# Mutating a nanobody against a helix-turn-helix regulator

The target was a helix-turn-helix transcriptional regulatory protein.

Target sequence: MIAVNKLKGKIAEQGMNMTTFAKSIDLDYSSLYRRLEGQVSFTVSDVKKITKVLHLENEDIVNIFFAKEIA

Starting nanobody, numbered sequentially rather than by an antibody scheme: QVQLQESGGGLVQAGGSLRLSCVASGRTVEDLVMVWFRQAPGKERKFVAAIALTVTHYAESVKGRFTISRDNAKNTVHLQMNSLKPEDTAVYYCHSHEYGLREEYWGKGTQVTVSS

Predicted complex (target, then binder):
Amino acid sequence: MIAVNKLKGKIAEQGMNMTTFAKSIDLDYSSLYRRLEGQVSFTVSDVKKITKVLHLENEDIVNIFFAKEIA
Amino acid sequence: QVQLQESGGGLVQAGGSLRLSCVASGRTVEDLVMVWFRQAPGKERKFVAAIALTVTHYAESVKGRFTISRDNAKNTVHLQMNSLKPEDTAVYYCHSHEYGLREEYWGKGTQVTVSS
């Protein structure tokens, strides 16, 4: 499970809404929403695109995608 | 559908080294968050190290002594443990999950015992 609110914060920092963000990572809105709800996993390709689009650093990746493991 | 099997545990003297392996089946380790946890007798399970994509992360107590790595050809994750201390004595568990999914996968653990 990912830290959805932290991811949304990064999206907002880049001036994007969820529809624009979905397009930037080659997803439609409903596909992104299902991933955020935990119905479908993000692929490695998805995570790589997210990292690039949002300019995530290693700390951001840990806090968004690994937070449960290290808490 | 993901199965994890740990190996490489054993008895070692303080200051020694061990190399743990976790072989995955059902999924490619490159596509997963792979984590080592450990549990000492009577204690809660604690995070040791994780690897995902190109990112590694370590518990402070093992930083500089342990190294996590991934061998994609063998679908295996390793934990190289150097400068072992009696405090490192625990059952070591391999753990994985997919990005954003609720499902978690656990191995059955491998015992590491470090004698003084």
């Amino acid at each position: 499970m990912i830290a959805v609110n932290k991811l949304k914060g990064k999206i907002a920092e880049q001036g994007m809404n969820m529809t624009t963000f979905a397009k930037s990572i080659d997803l439609d809105y409903s596909s992104l929403y299902r991933r955020l709800e935990g119905q479908v996993s993000f692929t490695v390709s998805d995570v790589k695109k997210i990292t690039k689009v949002l300019h995530l650093e290693n700390e951001d990746i840990v806090n968004i995608f690994f937070a449960k493991e290290i808490a | 559908q993901v199965q994890l099997q740990e190996s490489g545990g054993g008895l070692v003297q303080a200051g020694g080294s061990l190399r743990l392996s976790c072989v995955a089946s059902g999924r490619t380790v490159e596509d997963l968050v792979m984590v080592w946890f450990r549990q000492a007798p009577g204690k809660e399970r604690k995070f040791v190290a994780a690897i995902a994509l190109t990112v590694t992360h370590y518990a402070e107590s093992v930083k500089g002594r342990f190294t996590i790595s991934r061998d994609n050809a063998k679908n295996t994750v390793h934990l190289q443990m150097n400068s072992l201390k009696p405090e490192d004595t625990a059952v070591y568990y391999c753990h994985s999950h997919e990005y954003g999914l609720r499902e978690e996968y656990w191995g059955k653990g491998t015992q590491v015992t470090v004698s003084s």

All structures and binding effects here were computed, not measured, and may be mistaken.

## Round 1: H97S and Y99F

Both mutations fell in the binder's CDR3. H97 hydrogen-bonded to and packed against target E69, while Y99 made a backbone-to-backbone hydrogen bond with target F42 and lay against F42, V47 and F65.

The pair was predicted to stabilize the complex and became the template. S97 kept the bond to E69 and F99 kept the tyrosine's contacts. Binder V33 replaced F37 against E69, and D31 left target V44. Removing a hydroxyl from hydrophobic surroundings may have helped, but neither mutation was tested alone.

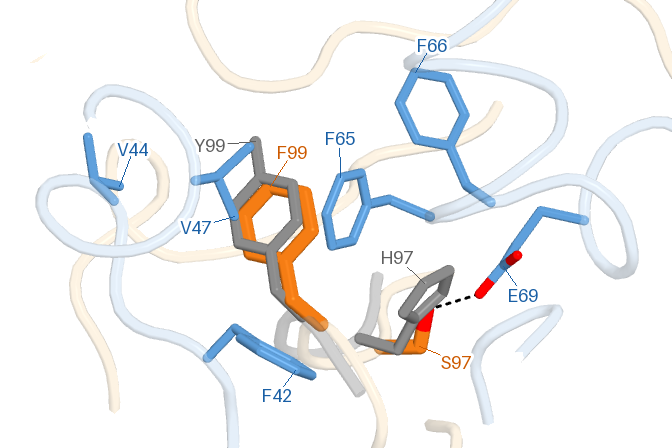
Y99F and H97S near target F42, V47, F65 and E69, with old side chains gray, new ones orange and target residues blue. Each close-up shows one of several predicted models, with close polar atoms joined by dashes; some don't hold up in repeat predictions, and the text doesn't count them.

## Round 2: V33L

This mutation lengthened a CDR1 valine that rested on target F66 and E69.

The modelled interface improved greatly, and L33 was carried forward. Leucine touched the same two residues, while binder A50 gained contact with F66 and framework F37 returned to E69. The extra carbon probably filled space beside the F66 ring and let the neighbors settle closer.

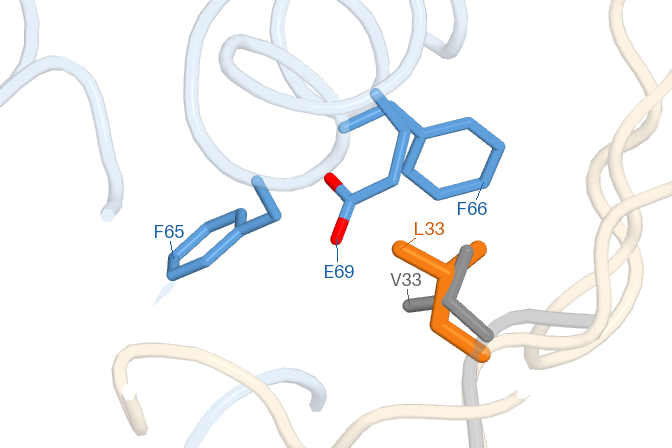
V33L beside target F65, F66 and E69.

## Round 3: L33V and A52M

L33, on target F66 and E69, went back to valine, and CDR2 residue A52, also on F66, became methionine.

The variant scored far below the template. Both new residues touched F66, but V33 missed E69, and binder V55 lost F66. Added bulk at 52 apparently could not replace the leucine's reach.

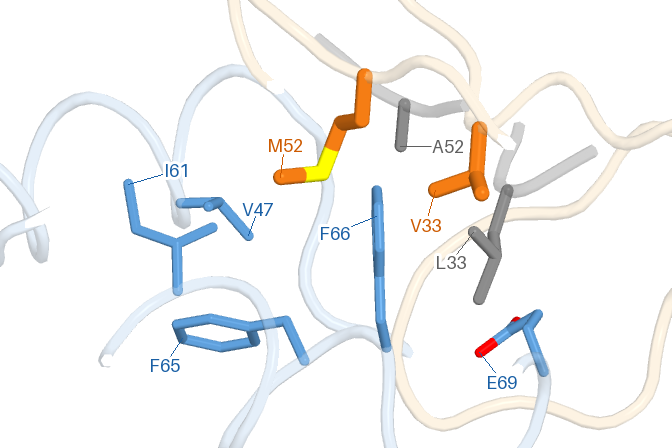
L33V and A52M with target I61, F65, F66 and E69.

## Round 4: G100I

Isoleucine replaced a CDR3 glycine that only grazed target M1, I2 and G38.

This was computed to be strongly unfavorable, and the binder could not be placed reliably. A β-branched residue may have lacked room, or resisted a backbone conformation that glycine allowed.

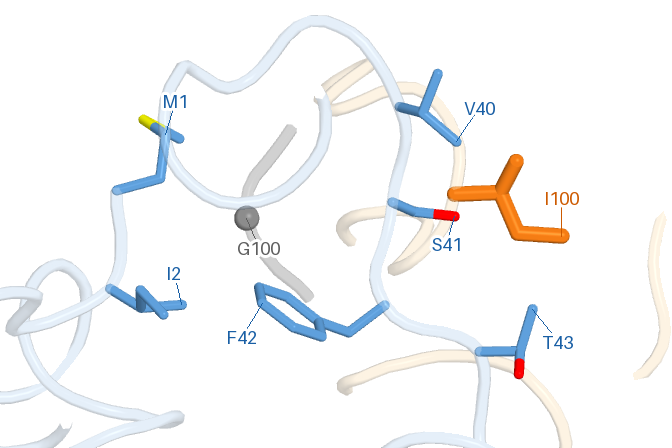
G100I laid onto the template's pose, near target M1, I2, S41 and F42.

## Round 5: L101I

In CDR3, L101 packed against target V40 and S41, and was exchanged for its isomer.

The change was expected to hurt. I101 merely brushed target G38 and S41, and binder H95 lost contact with E69. Branching closer to the backbone probably fitted this target loop less well.

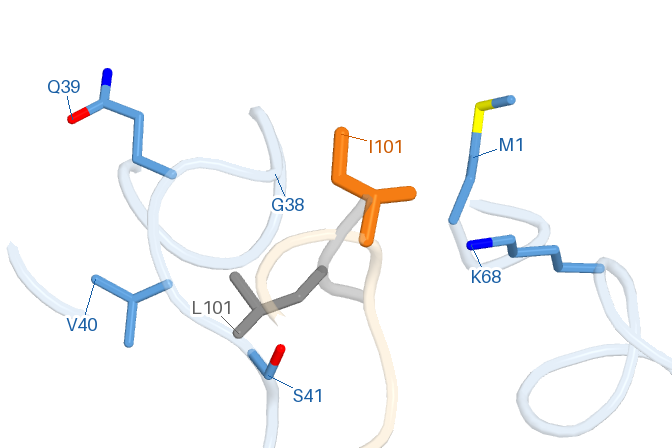
L101I beside target G38, Q39, V40 and S41.

## Round 6: I51R and L101I

The same replacement of L101, on target V40 and S41, was combined with arginine at I51, a CDR2 residue in marginal contact with target F66.

The modelled interface deteriorated sharply. R51 stayed peripheral, I101 again made little contact, and binder E98 stopped packing on target S41. The drop exceeded that of L101I alone, so arginine likely added a cost, perhaps by disturbing the nanobody's own packing beneath CDR2.

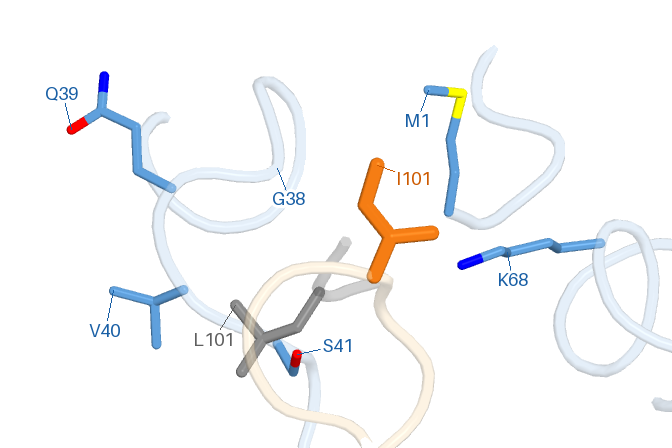
L101I with target M1, V40 and S41.

## Round 7: A52V and V55H

Two CDR2 residues were enlarged: A52, on target F66, and V55, on target N58, I61 and F66.

Together they were predicted to destabilize the complex severely, leaving no trustworthy pose. Crowding around F66 or a polar ring on a largely hydrophobic patch could have been responsible.

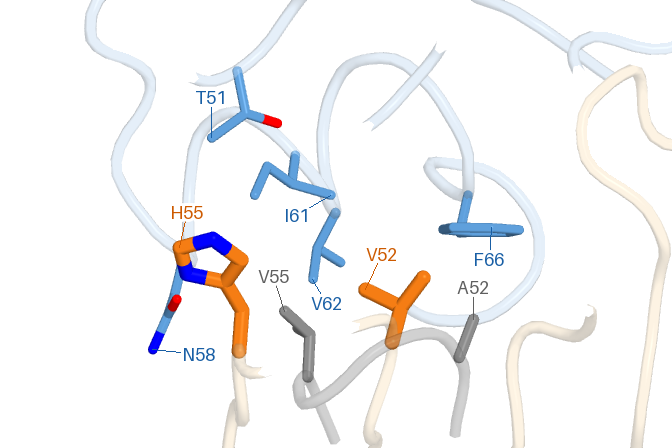
V55H and A52V near target N58, I61, V62 and F66.

## Round 8: E30H and V55L

E30 in CDR1, which scarcely reached target V44, became histidine. V55, against target N58, I61 and F66, became leucine.

This design fell far below the template, with an uncertain binding mode. As in round 7, a larger residue at 55 may not have fitted, though each time a second mutation clouded the interpretation.

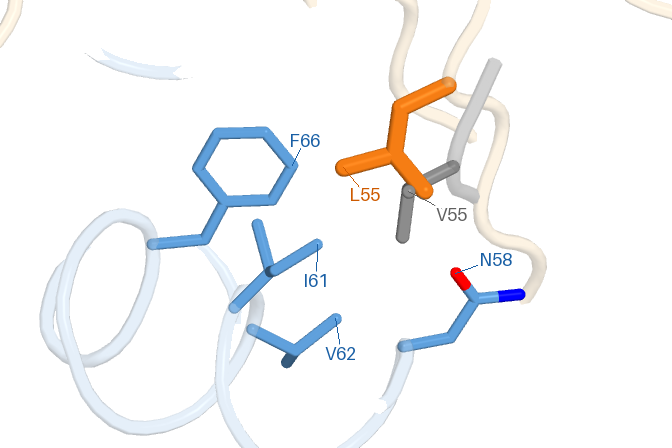
V55L facing target N58, I61, V62 and F66.

## Round 9: G100H

G100, lightly touching target M1, I2 and G38, was changed to histidine.

The mutation was computed to be highly unfavorable. H100 did pack on all three residues and hydrogen-bonded to the backbone of target R35, but binder L101 lost V40, R102 lost M1 and H95 lost E69. As with isoleucine, accommodating a side chain here probably cost the loop its preferred shape.

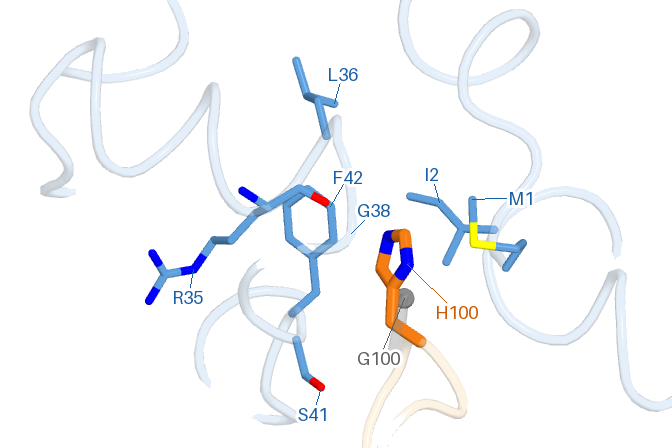
G100H among target M1, I2, R35 and G38.

## Round 10: A50L and L101F

Larger hydrophobic residues replaced CDR2's A50, on target F66, and CDR3's L101, on target V40 and S41.

The pair was expected to hurt considerably. L50 still met F66, but binder H57 lost it, and V35 and H95 lost E69. F101 only skimmed target G38, Q39 and S41. Either site may have been too tight for the added volume.

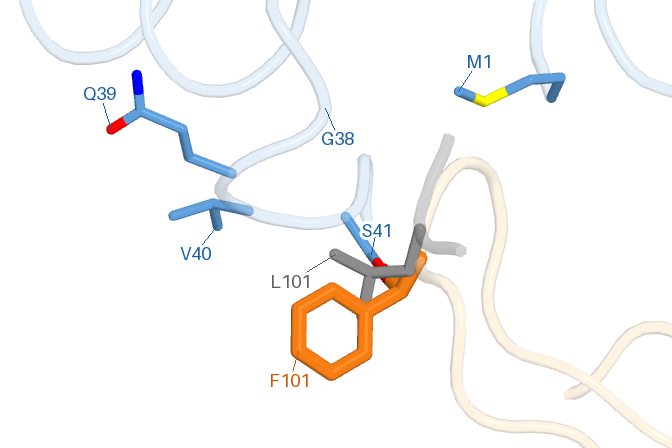
L101F beside target G38, Q39, V40 and S41.

## Round 11: A50M and G100D

A50, against target F66, became methionine, and G100, at the edge of target M1, I2 and G38, became aspartate.

The variant scored far below the template and had no dependable pose. This fitted a preference for small residues at both positions, without showing which mattered more.

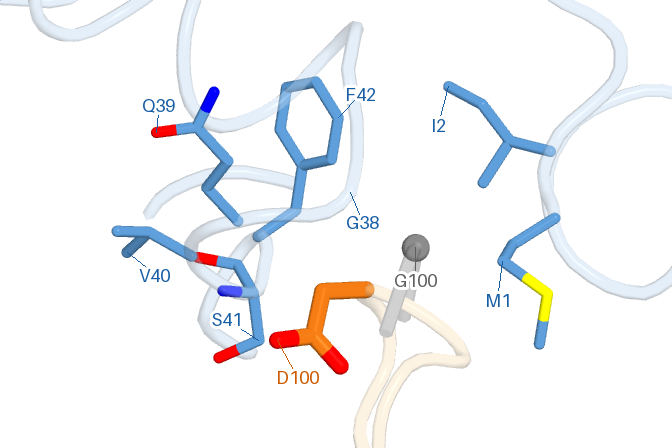
G100D laid onto the template's pose, near target M1, I2 and G38.

## Round 12: E98N and R102Q

Two charged CDR3 residues became neutral amides. E98 had hydrogen-bonded to and packed against target S41, and R102 had leaned on target M1.

A large destabilization was predicted. N98 kept the packing but not the hydrogen bond, Q102 bonded to the backbone of target Q39, and binder L101 lost V40. These modest exchanges did not readily explain so large a drop.

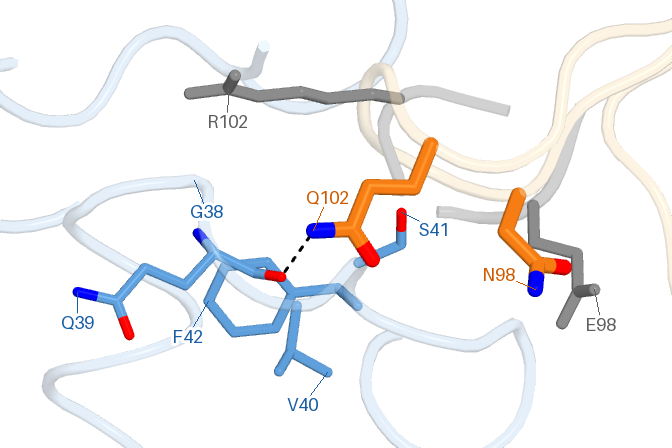
R102Q and E98N near target Q39, V40 and S41, with the old binder laid onto the new pose.

## Round 13: L33G and F99P

Glycine replaced L33, which covered target F66 and E69. Proline replaced F99, which bonded to the target F42 backbone and packed on F42, V47 and F65.

The modelled interface deteriorated badly and the binder shifted. G33 hardly reached F66, while P99 kept the backbone bond but traded F65 for F66. New contacts, including binder H57 on target E59, apparently could not make up for removing two large hydrophobic side chains.

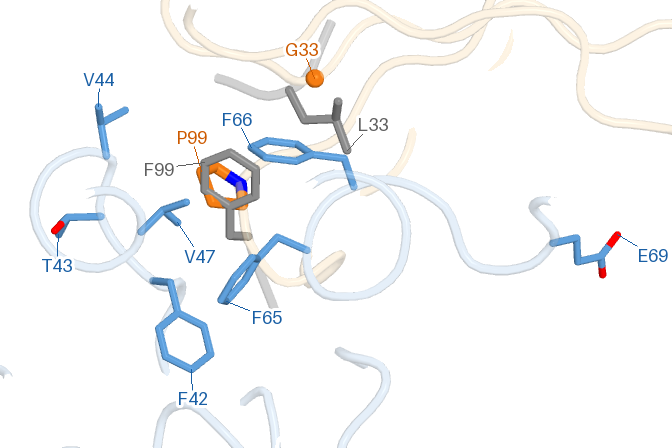
F99P and L33G with target F42, V47, F65, F66 and E69.

## Round 14: F99M

Here F99 alone was mutated, exchanging the ring against target F42, V47 and F65 for methionine.

The substitution was computed to be very unfavorable, and no convincing pose emerged. Hydrophobicity alone seemed insufficient: a flat, rigid ring probably suited the two target phenylalanines better than a flexible chain did.

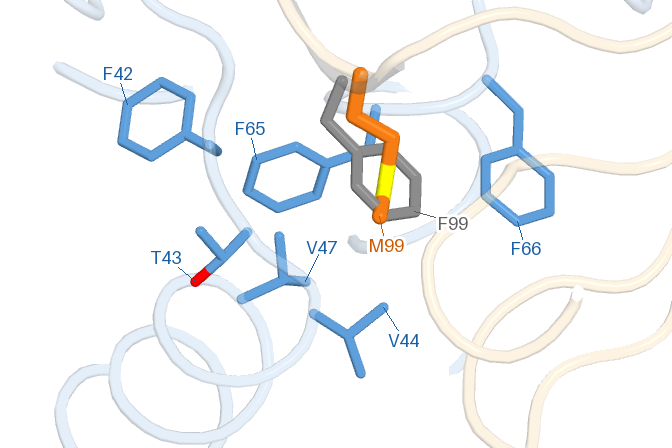
F99M among target F42, V47, F65 and F66.

## Round 15: A50G and F99L

A50 lost the methyl group that touched target F66, and F99, on target F42, V47 and F65, became leucine.

The combination was expected to hurt greatly, and the binder's placement was unresolved. Losing the aromatic ring was a plausible cause, although glycine could also have loosened CDR2.

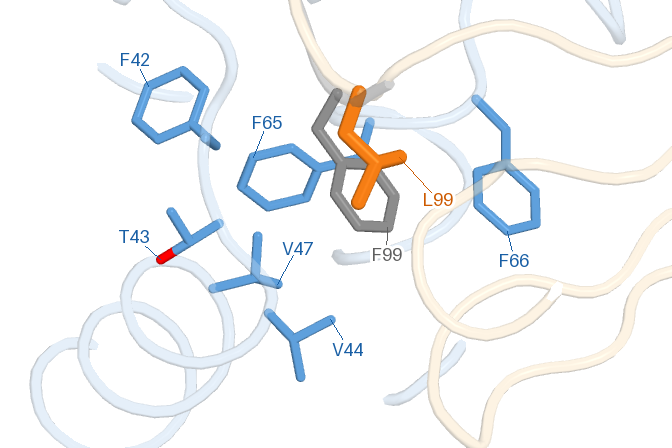
F99L among target F42, V47, F65 and F66.

## Round 16: T54D and L101G

T54 in CDR2, which had no consistent target contact, became aspartate. L101, on target V40 and S41, became glycine.

The variant scored above the template and replaced it. G101 made a backbone hydrogen bond to S41, and binder F99 extended its contacts to target T43, V44 and F66, although E98 lost its bond to S41 and R102 left M1. Glycine may have let the main chain approach the target loop in a way that leucine, isoleucine and phenylalanine did not. D54 still had no steady partner, but a contribution from it could not be excluded.

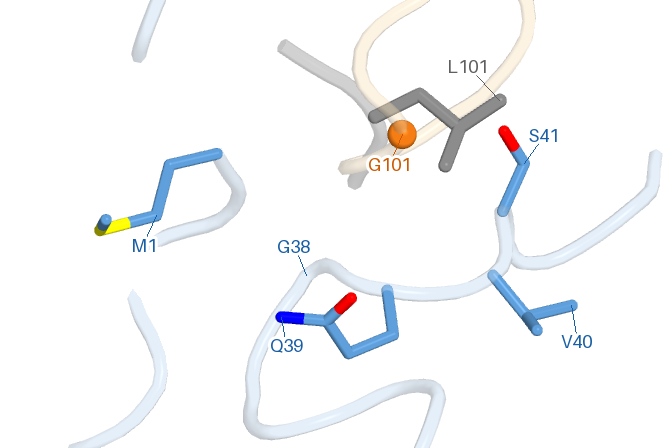
L101G beside target G38, Q39, V40 and S41.

## Round 17: L33V

On the new template, L33, against target F66 and E69, was reverted to valine by itself.

The reversion was predicted to destabilize the complex. V33 kept E69 but lost F66, while binder H57 also lost F66 and F37 lost E69. This mirrored round 2, again suggesting that leucine's length supported the surrounding packing.

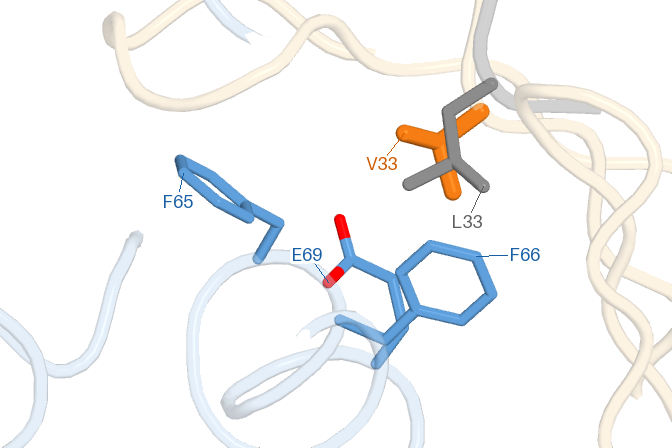
L33V beside target F65, F66 and E69.

## Round 18: S97D and F99L

S97, hydrogen-bonded to target E69, became aspartate. F99, spread across target F42, T43, V44, V47, F65 and F66, became leucine.

The modelled interface deteriorated steeply. D97 put a negative charge next to E69. L99 retained the backbone bond to F42 but packed only on F42 and V44, and binder G101 lost its bond to S41. Charge repulsion and an underfilled hydrophobic site probably both contributed.

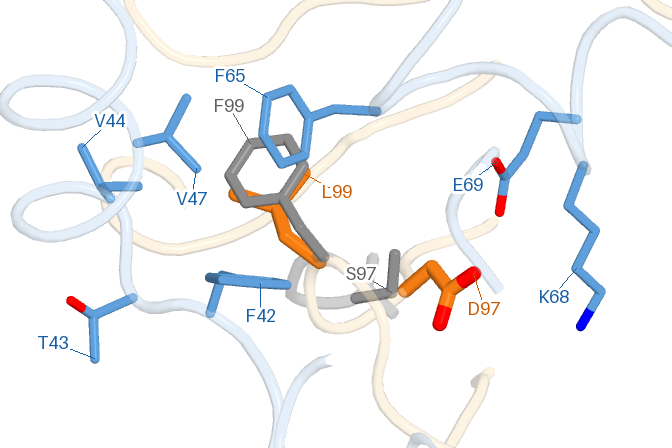
F99L and S97D with target F42, V44, V47, F65 and E69.

## What the predictions favored

The best design came from round 16. It carried V33L, T54D, H97S, Y99F and L101G, and scored far above the starting nanobody, with a confidently modelled interface.

Final sequence: QVQLQESGGGLVQAGGSLRLSCVASGRTVEDLLMVWFRQAPGKERKFVAAIALDVTHYAESVKGRFTISRDNAKNTVHLQMNSLKPEDTAVYYCHSSEFGGREEYWGKGTQVTVSS

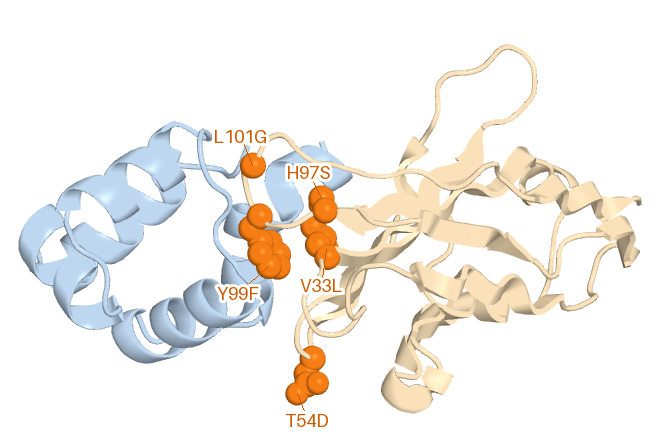
The whole final complex, with the target pale blue, the binder pale orange and side chains that differ from the start as orange spheres.

The predictions favored a binder that covered the target's hydrophobic surface around F42, V47, F65 and F66. Phenylalanine at binder position 99, with its backbone bonded to target F42, and leucine at 33, reaching F66, were central. Compact A50, A52 and V55 surrounded F66 along with H57, while L53 lay on target V44, V47 and K48, and framework F47 on I70.

Among the polar contacts, the favored design placed a neutral hydrogen-bonding serine at 97 against target E69, which binder V35 and F37 also touched, and E104 formed a salt bridge with target K68. Beside the target loop from G38 to S41, glycine was preferred at binder position 100, and probably at 101, where it was tested only alongside T54D.

The predictions argued against shortening L33, removing the ring at 99, adding a side chain at 100 or placing isoleucine at 101. On the weaker evidence of paired mutations, they also disfavored an acid at 97, arginine at 51, neutral amides at 98 and 102 together, and extra bulk at 50, 52 or 55.